# Tuning a minibinder against a glyoxalase family protein

The target was a glyoxalase/bleomycin resistance protein/dioxygenase from Eubacteriales.

Target sequence: MNLSVFPGVHHVCMKVRDIQKSVDFYVSQLGYTVRLQWDGGAMLKSPDGTHLEFFPVDEEEGYSHVAYICKDVDKAYAELLENGCTSVSAPESLTIPSDPALPVRIAFVRDPAGNKIELFKEL

Starting binder: GSSGGNFSKEEILRYLELVIEALENGDYELADYYVDILVRNSSNSAFGRRIQRFYYFYRYVRPHGPEYMRYFYRYAKRFRREIRSQ

The predicted pose of the binder on its target:
Amino acid sequence: MNLSVFPGVHHVCMKVRDIQKSVDFYVSQLGYTVRLQWDGGAMLKSPDGTHLEFFPVDEEEGYSHVAYICKDVDKAYAELLENGCTSVSAPESLTIPSDPALPVRIAFVRDPAGNKIELFKEL
Amino acid sequence: GSSGGNFSKEEILRYLELVIEALENGDYELADYYVDILVRNSSNSAFGRRIQRFYYFYRYVRPHGPEYMRYFYRYAKRFRREIRSQ
Repeated sequence: MNLSVFPGVHHVCMKVRDIQKSVDFYVSQLGYTVRLQWDGGAMLKSPDGTHLEFFPVDEEEGYSHVAYICKDVDKAYAELLENGCTSVSAPESLTIPSDPALPVRIAFVRDPAGNKIELFKEL
Repeated sequence: GSSGGNFSKEEILRYLELVIEALENGDYELADYYVDILVRNSSNSAFGRRIQRFYYFYRYVRPHGPEYMRYFYRYAKRFRREIRSQ
């Protein structure tokens, strides 16, 4: 039995040059609503409860990573490292600077193919 | 420390300059260090809320990787201009 249980995907992160243009497109065309927005990012929610996150870049746009819902980010991180993942960023409690602010605990690993995976818990 | 800091505008701008220089050089561990000093010493400043949001954004972006930190460098320069103009 896996000691860490992943209830599902929390969000997909896309890197974009123009946050507001992307927000406007997904809200108007794909049925998203804005859940969180701050001066540097946005998190939209689909009707089924999954999120799309936009992070700003100056460089190439596109897919960044998938974030998985975790009950215990630290345990999941340690387990994934034992099972073929490599570390990108160790578990850390942070705050998304939305209004209201959203405290989170997150970690990043790479799967054996090199894809970045985020472990994500809203606190 | 037990009390929030009270950096002056000049001290805030000095540490913002150090953050911006570290980001320009891609020295994100040094940027971490200066950002931490900035936020820990600005809670009682007139700019305290803005510094806290700057810190929250920095810390949330930081583990996402260097391409996002290169964007943050430009954000930090804009933030410095905003502080300077107040």

All the structures and binding outcomes here were computed, not measured.

## Mutant 1: Y56R and Y60I

The binder's Y56 rested against target T95 and P97. Y60, also on helix 3, nestled among target W38, F55, I96 and I106 and hydrogen-bonded to E53. Swapping in Y56R and Y60I was predicted to leave a far weaker binder.

Both new side chains touched only target P97. Isoleucine has neither tyrosine's reach nor its hydroxyl, a likely cause, although Y56R may have contributed.

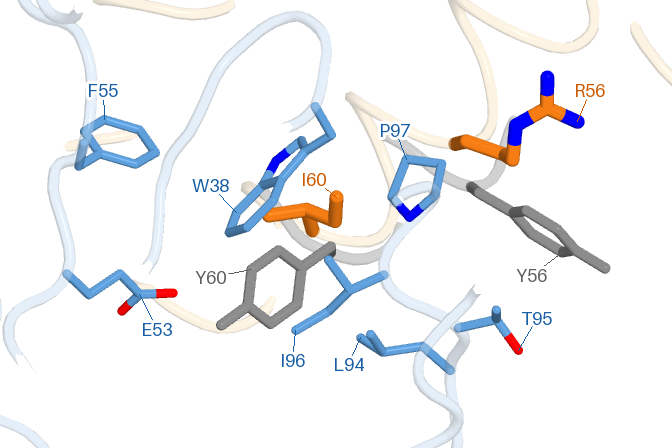
Y60I and Y56R near target W38, E53 and P97, with old side chains gray, new ones orange and target residues blue. Each close-up shows one of several predicted models, with close polar atoms joined by dashes; the text goes by what most predictions agree on, which may be fewer bonds.

## Mutant 2: V19I and V39A

The binder's V19 and V39, on helices 1 and 2, had no lasting contact with the target. With V19I and V39A, affinity was estimated to be close to that of the running best, still the starting design.

Neither new residue engaged the target, which probably explains the indifference.

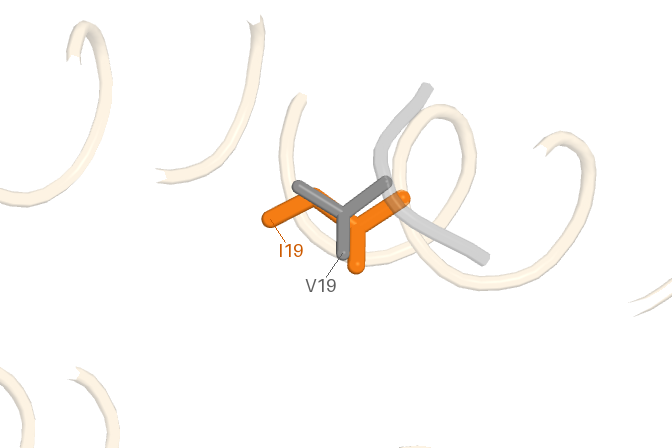
V19I, with no target residue near enough to show.

## Mutant 3: R70E and Y71F

On binder helix 4, R70 formed a salt bridge with target E59, and Y71 lay against target P56 and V57. The computed verdict on R70E with Y71F was that they made little difference.

E70 now sat near the similarly charged target E59, and F71 kept only target P56. Apparently neither the salt bridge nor the tyrosine hydroxyl was essential.

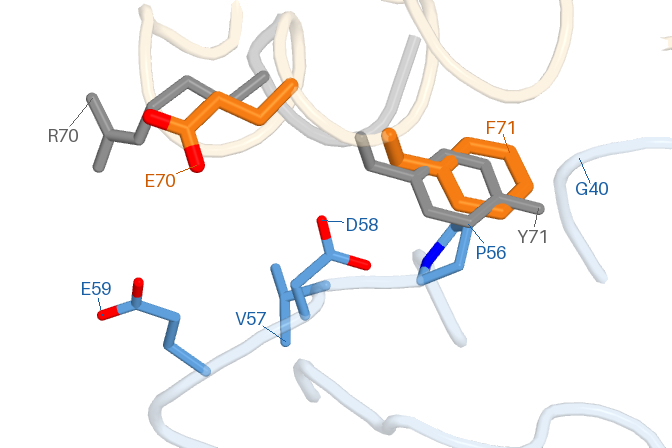
Y71F and R70E beside target P56, V57 and E59.

## Mutant 4: Y68K, R70A and Y75F

The binder's Y68, on helix 4, touched target K15, F55 and V57 and hydrogen-bonded to S64. R70 paired with target E59, and Y75 met target D39. The prediction for Y68K, R70A and Y75F together was a loss of affinity.

K68 retained target F55 and S64 but brought a positive charge near K116. A70 lost its partner, while F75 kept its own. Since position 70 had tolerated a charge reversal, trading the ring at 68 for lysine seemed the likeliest cost.

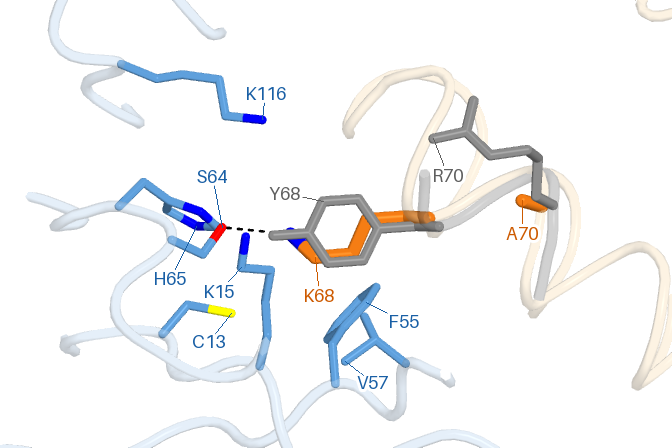
Y68K and R70A, shown with target K15, F55, S64 and K116.

## Mutant 5: Y60F and R74H

The binder's Y60 hydrogen-bonded to target E53, and R74, on helix 4, made a salt bridge with target D58. Modeling suggested that, upon Y60F and R74H, the binder lost much of its affinity.

F60 stayed against target W38, F55 and I96 but let go of E53 and I106, while H74 only grazed target D58. Either missing polar interaction could have mattered; the ring at 60 was apparently not enough without them.

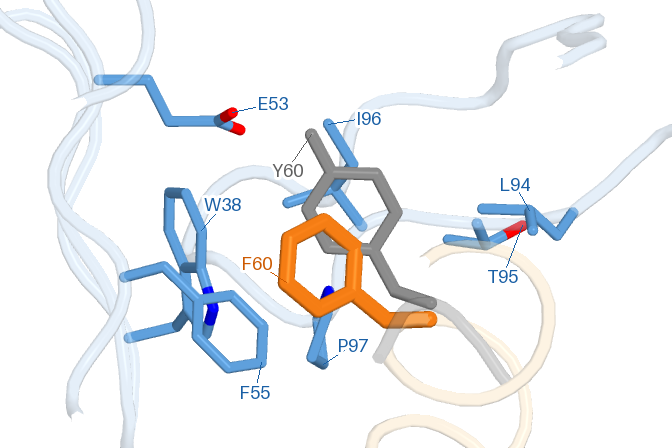
Y60F among target W38, E53, F55 and I96.

## Mutant 6: F57Y and Y60S

On binder helix 3, F57 leaned on target W38 and G40, and Y60 reached target E53 and its hydrophobic neighbors. In the F57Y, Y60S mutant, the predicted hold on the target was far weaker.

The binder could not be placed reliably, so its new contacts were unknown. Serine is much too small to fill a tyrosine's space, which fits the earlier losses involving position 60, though F57Y could share the blame.

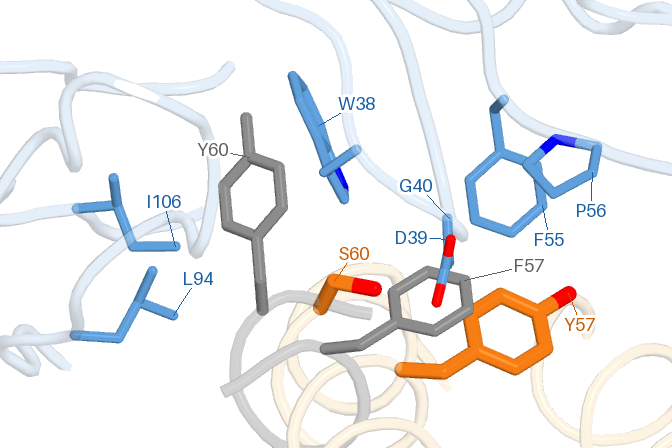
Y60S and F57Y, shown with target W38, G40, F55 and I106.

## Mutant 7: R59H, E67N and Y68I

The binder's R59, on helix 3, formed a salt bridge with target E92 and touched L94. On helix 4, E67 paired with target K15, and Y68 covered target K15, F55 and V57. Introducing R59H, E67N and Y68I was expected to weaken binding greatly.

No trustworthy arrangement of the complex emerged. Removing charge pairs along with an aromatic ring plausibly cost too much, but the effects could not be separated.

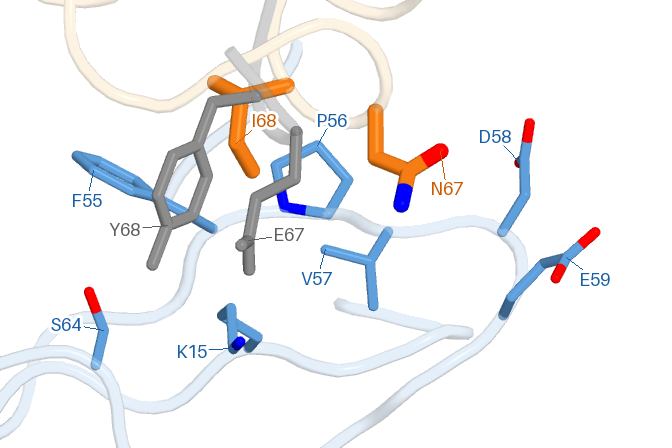
Y68I and E67N, shown with target K15, F55 and V57.

## Mutant 8: N25R, R59Y and P63A

The binder's N25, on helix 1, had no consistent target partner. R59 paired with target E92, and P63, on helix 3, sat against target L94 and F108. With N25R, R59Y and P63A, estimated affinity was higher, and this mutant became the running best.

R25 stayed out of contact, Y59 only brushed target E92 and L94, and A63 made a backbone hydrogen bond with target S89. Elsewhere, F57 reached target P97 and E67 paired with target K116. Removing proline's constraint may have let the backbone settle better, but no replacement was tested alone.

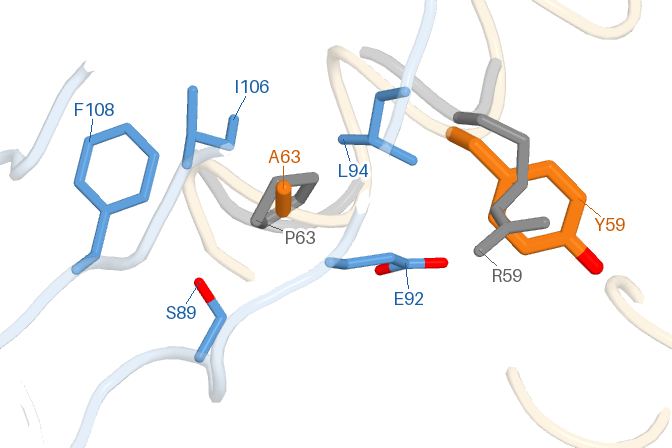
P63A and R59Y near target S89, E92, L94 and F108.

## Mutant 9: F57W and Y68F

The binder's F57 now touched target W38, G40 and P97, while Y68 lay on target K15, F55 and V57 and hydrogen-bonded to S64. The modeled verdict on F57W with Y68F was beneficial, and both joined the running best.

W57 kept the old contacts and added target F55 and P56. F68 gave up the hydrogen bond but preserved its packing. Tryptophan's broader ring probably helped by covering more surface, though Y68F may also have contributed.

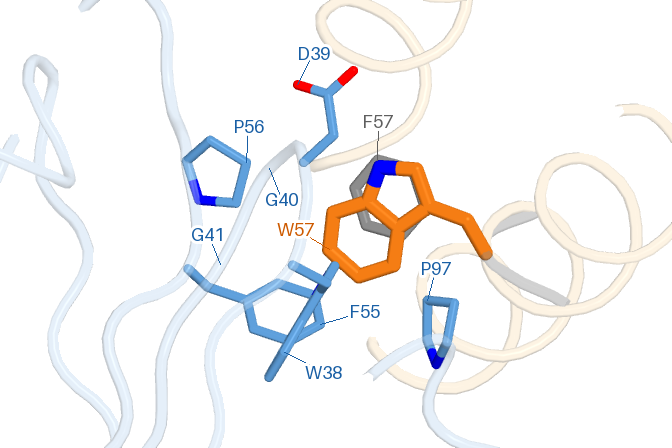
F57W against target W38, G40, F55, P56 and P97.

## Mutant 10: H64V and E67W

The binder's H64, on helix 3, contacted target F55 and F108 and had a backbone hydrogen bond with K116. E67 formed a salt bridge with that same target lysine. The computed binding call for H64V with E67W was a large loss.

The binder's position became too uncertain to read contacts. Valine cannot reproduce histidine's flat ring, and tryptophan cannot form a salt bridge, so either might have undone this patch.

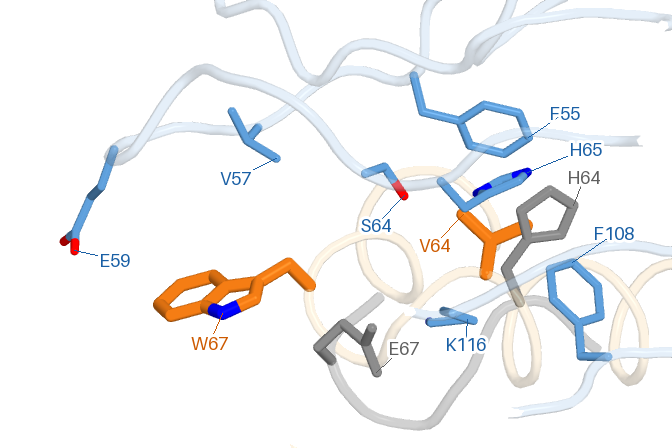
H64V and E67W, shown with target F55, F108 and K116.

## Mutant 11: W57F and Y71Q

The binder's W57 spanned target W38, G40, F55, P56 and P97, and Y71 also touched target P56. Modeling indicated that, with W57F and Y71Q, the binder lost affinity.

F57 no longer reached target F55 or P56. Q71 kept target P56, added V57 and hydrogen-bonded to the backbone of D58. Because glutamine gained contacts, the smaller ring at 57 looked the more probable cause.

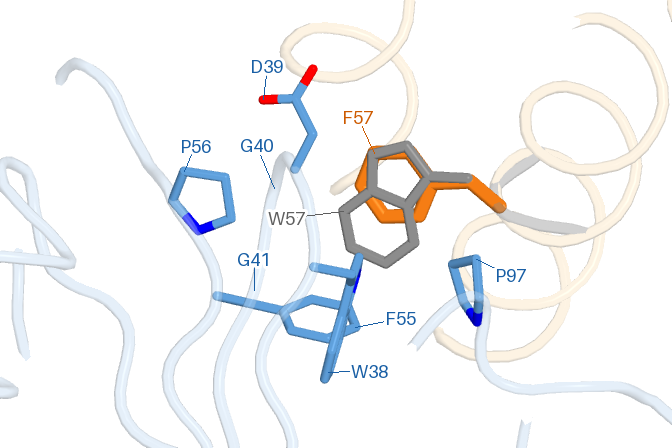
W57F beside target W38, F55, P56 and P97.

## Mutant 12: Y56N and Y59R

The binder's Y56 lay against target T95 and P97, while Y59 skimmed target E92 and L94. In the Y56N, Y59R mutant, the predicted hold was essentially unchanged, and neither replacement was kept.

N56 touched the same residues, and R59 recovered its salt bridge with target E92. Position 56 seemed not to need a ring, unless opposing effects canceled out.

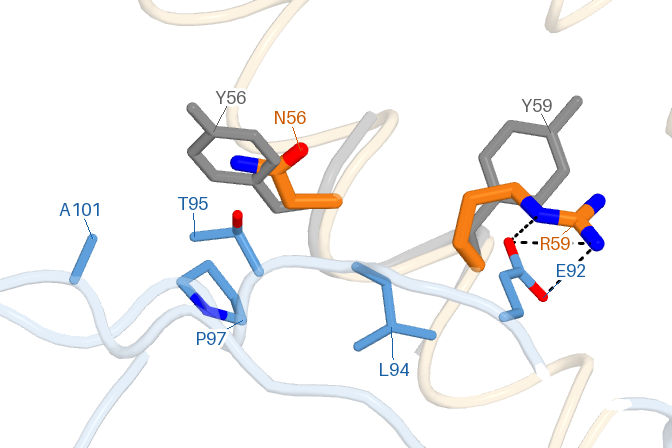
Y56N and Y59R near target E92, L94, T95 and P97.

## Mutant 13: Y56M, W57K and Y71E

The binder's Y56 met target T95 and P97, W57 covered the patch around target W38, and Y71 touched target P56. Swapping in Y56M, W57K and Y71E was predicted to leave a much weaker binder.

M56 preserved its contacts, but K57 exchanged all of tryptophan's packing for a hydrogen bond to the backbone of target D39. E71 placed a negative charge near target D58. Lost packing, perhaps compounded by repulsion, was the likely explanation.

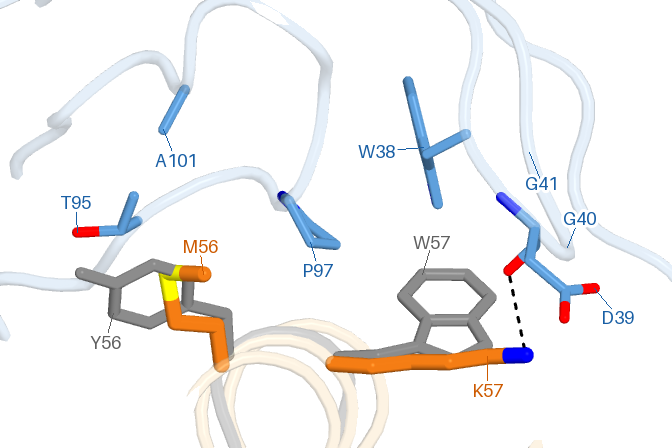
W57K and Y56M near target W38, D39, T95 and P97.

## Mutant 14: Y56A and Y59D

The binder's Y56 contacted target T95 and P97, and Y59 lightly touched target E92 and L94. With Y56A and Y59D, affinity was estimated to be lower than that of the running best.

A56 kept only target P97, which the binder's W57 lost, and D59 sat close to target E92. Repulsion between the acids could explain the drop, as could alanine's smaller surface.

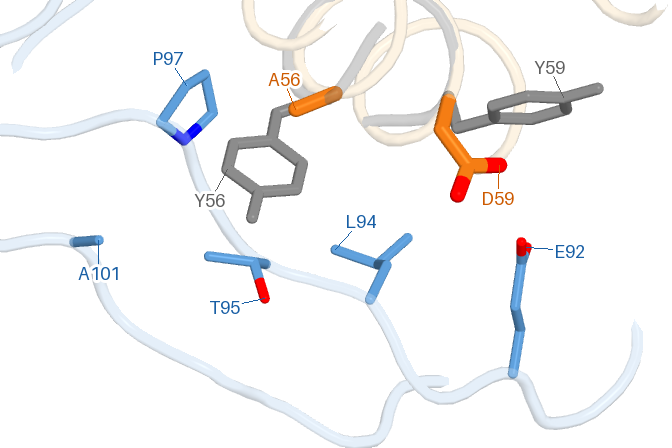
Y56A and Y59D beside target E92, T95 and P97.

## Mutant 15: A63N and Y75N

In the running best, A63 made only glancing contact with target S89, L94, I106 and F108, as did Y75 with target D39. A63N with Y75N was computed to be detrimental.

N63 touched target S89 and hydrogen-bonded to E92, while N75 had no stable partner. Meanwhile, the binder's W57 lost target F55, P56 and P97. The larger residue at 63 may have shifted the binder, gaining a hydrogen bond at the expense of packing.

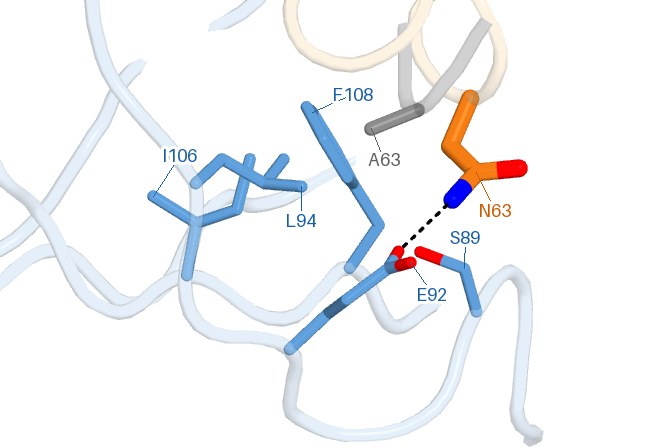
A63N near target S89, E92 and L94.

## Mutant 16: Y59R, P66E and R70D

The binder's Y59 grazed target E92 and L94. On helix 4, P66 had no persistent contact and R70 just reached target D58. The prediction for Y59R, P66E and R70D was no appreciable change in binding, so the running best stood.

R59 paired with target E92 and lay against L94, while E66 and D70 remained peripheral. The salt bridge may have added little because water competes for exposed charges.

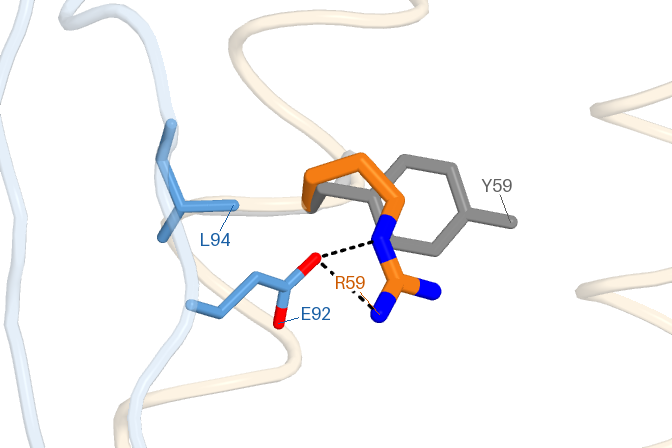
Y59R beside target E92 and L94.

## Mutant 17: V19I, Y59R and R70D

The binder's V19 lay outside the interface, Y59 brushed target E92 and L94, and R70 skimmed target D58. Modeling suggested that, upon V19I, Y59R and R70D, the binder retained about the same affinity. None was carried forward.

R59 again paired with target E92, and W57 gained a hydrogen bond to the backbone of target D39. I19 and D70 found no new partners. Arginine and tyrosine again appeared interchangeable at 59.

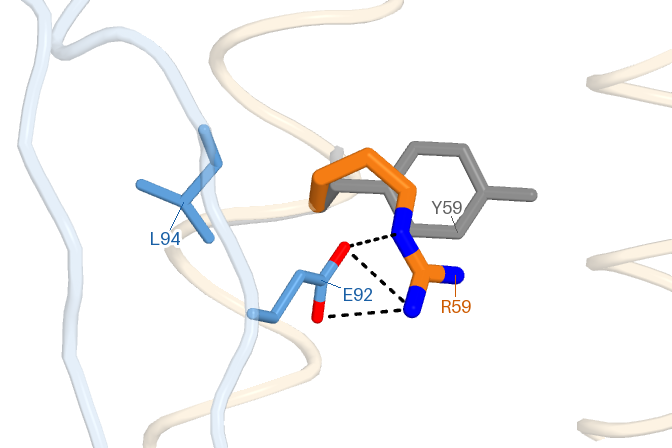
Y59R with target E92 and L94.

## What this target wants from a binder

The best design overall was mutant 9, carrying N25R, F57W, R59Y, P63A and Y68F. It was predicted to bind better than the starting design, with a confidently modeled interface.

Final binder: GSSGGNFSKEEILRYLELVIEALERGDYELADYYVDILVRNSSNSAFGRRIQRFYYWYYYVRAHGPEFMRYFYRYAKRFRREIRSQ

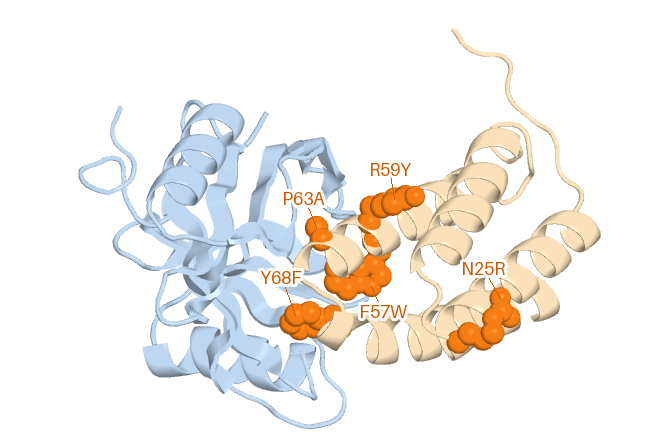
The final complex, with the target pale blue, the binder pale orange and side chains that differ from the start as orange spheres.

The predictions favored an aromatic face on binder helices 3 and 4. At its center were tryptophan at 57, spread over target W38, F55 and nearby prolines, and tyrosine at 60, combining hydrophobic packing with a hydrogen bond to target E53. Position 68 suited phenylalanine or tyrosine against target K15, F55 and V57.

Around that center, the predictions favored a small alanine at 63, H64 against target F55 and F108, E67 paired with target K116, and R74 paired with target D58. All these preferences were inferred from combined replacements. The binder's R78 also formed a salt bridge with target D39 but was never varied. There was more freedom at binder positions 56 (tyrosine or asparagine), 59 (tyrosine or arginine), 70 (either charge) and 71 (tyrosine or phenylalanine).

The predictions argued against replacing Y60, shrinking W57 or removing the ring at 68. They also disfavored mutants that put lysine at 68 near target K116, or acids at 59 and 71 near target E92 and D58. New hydrogen bonds did not appear to repay lost aromatic packing.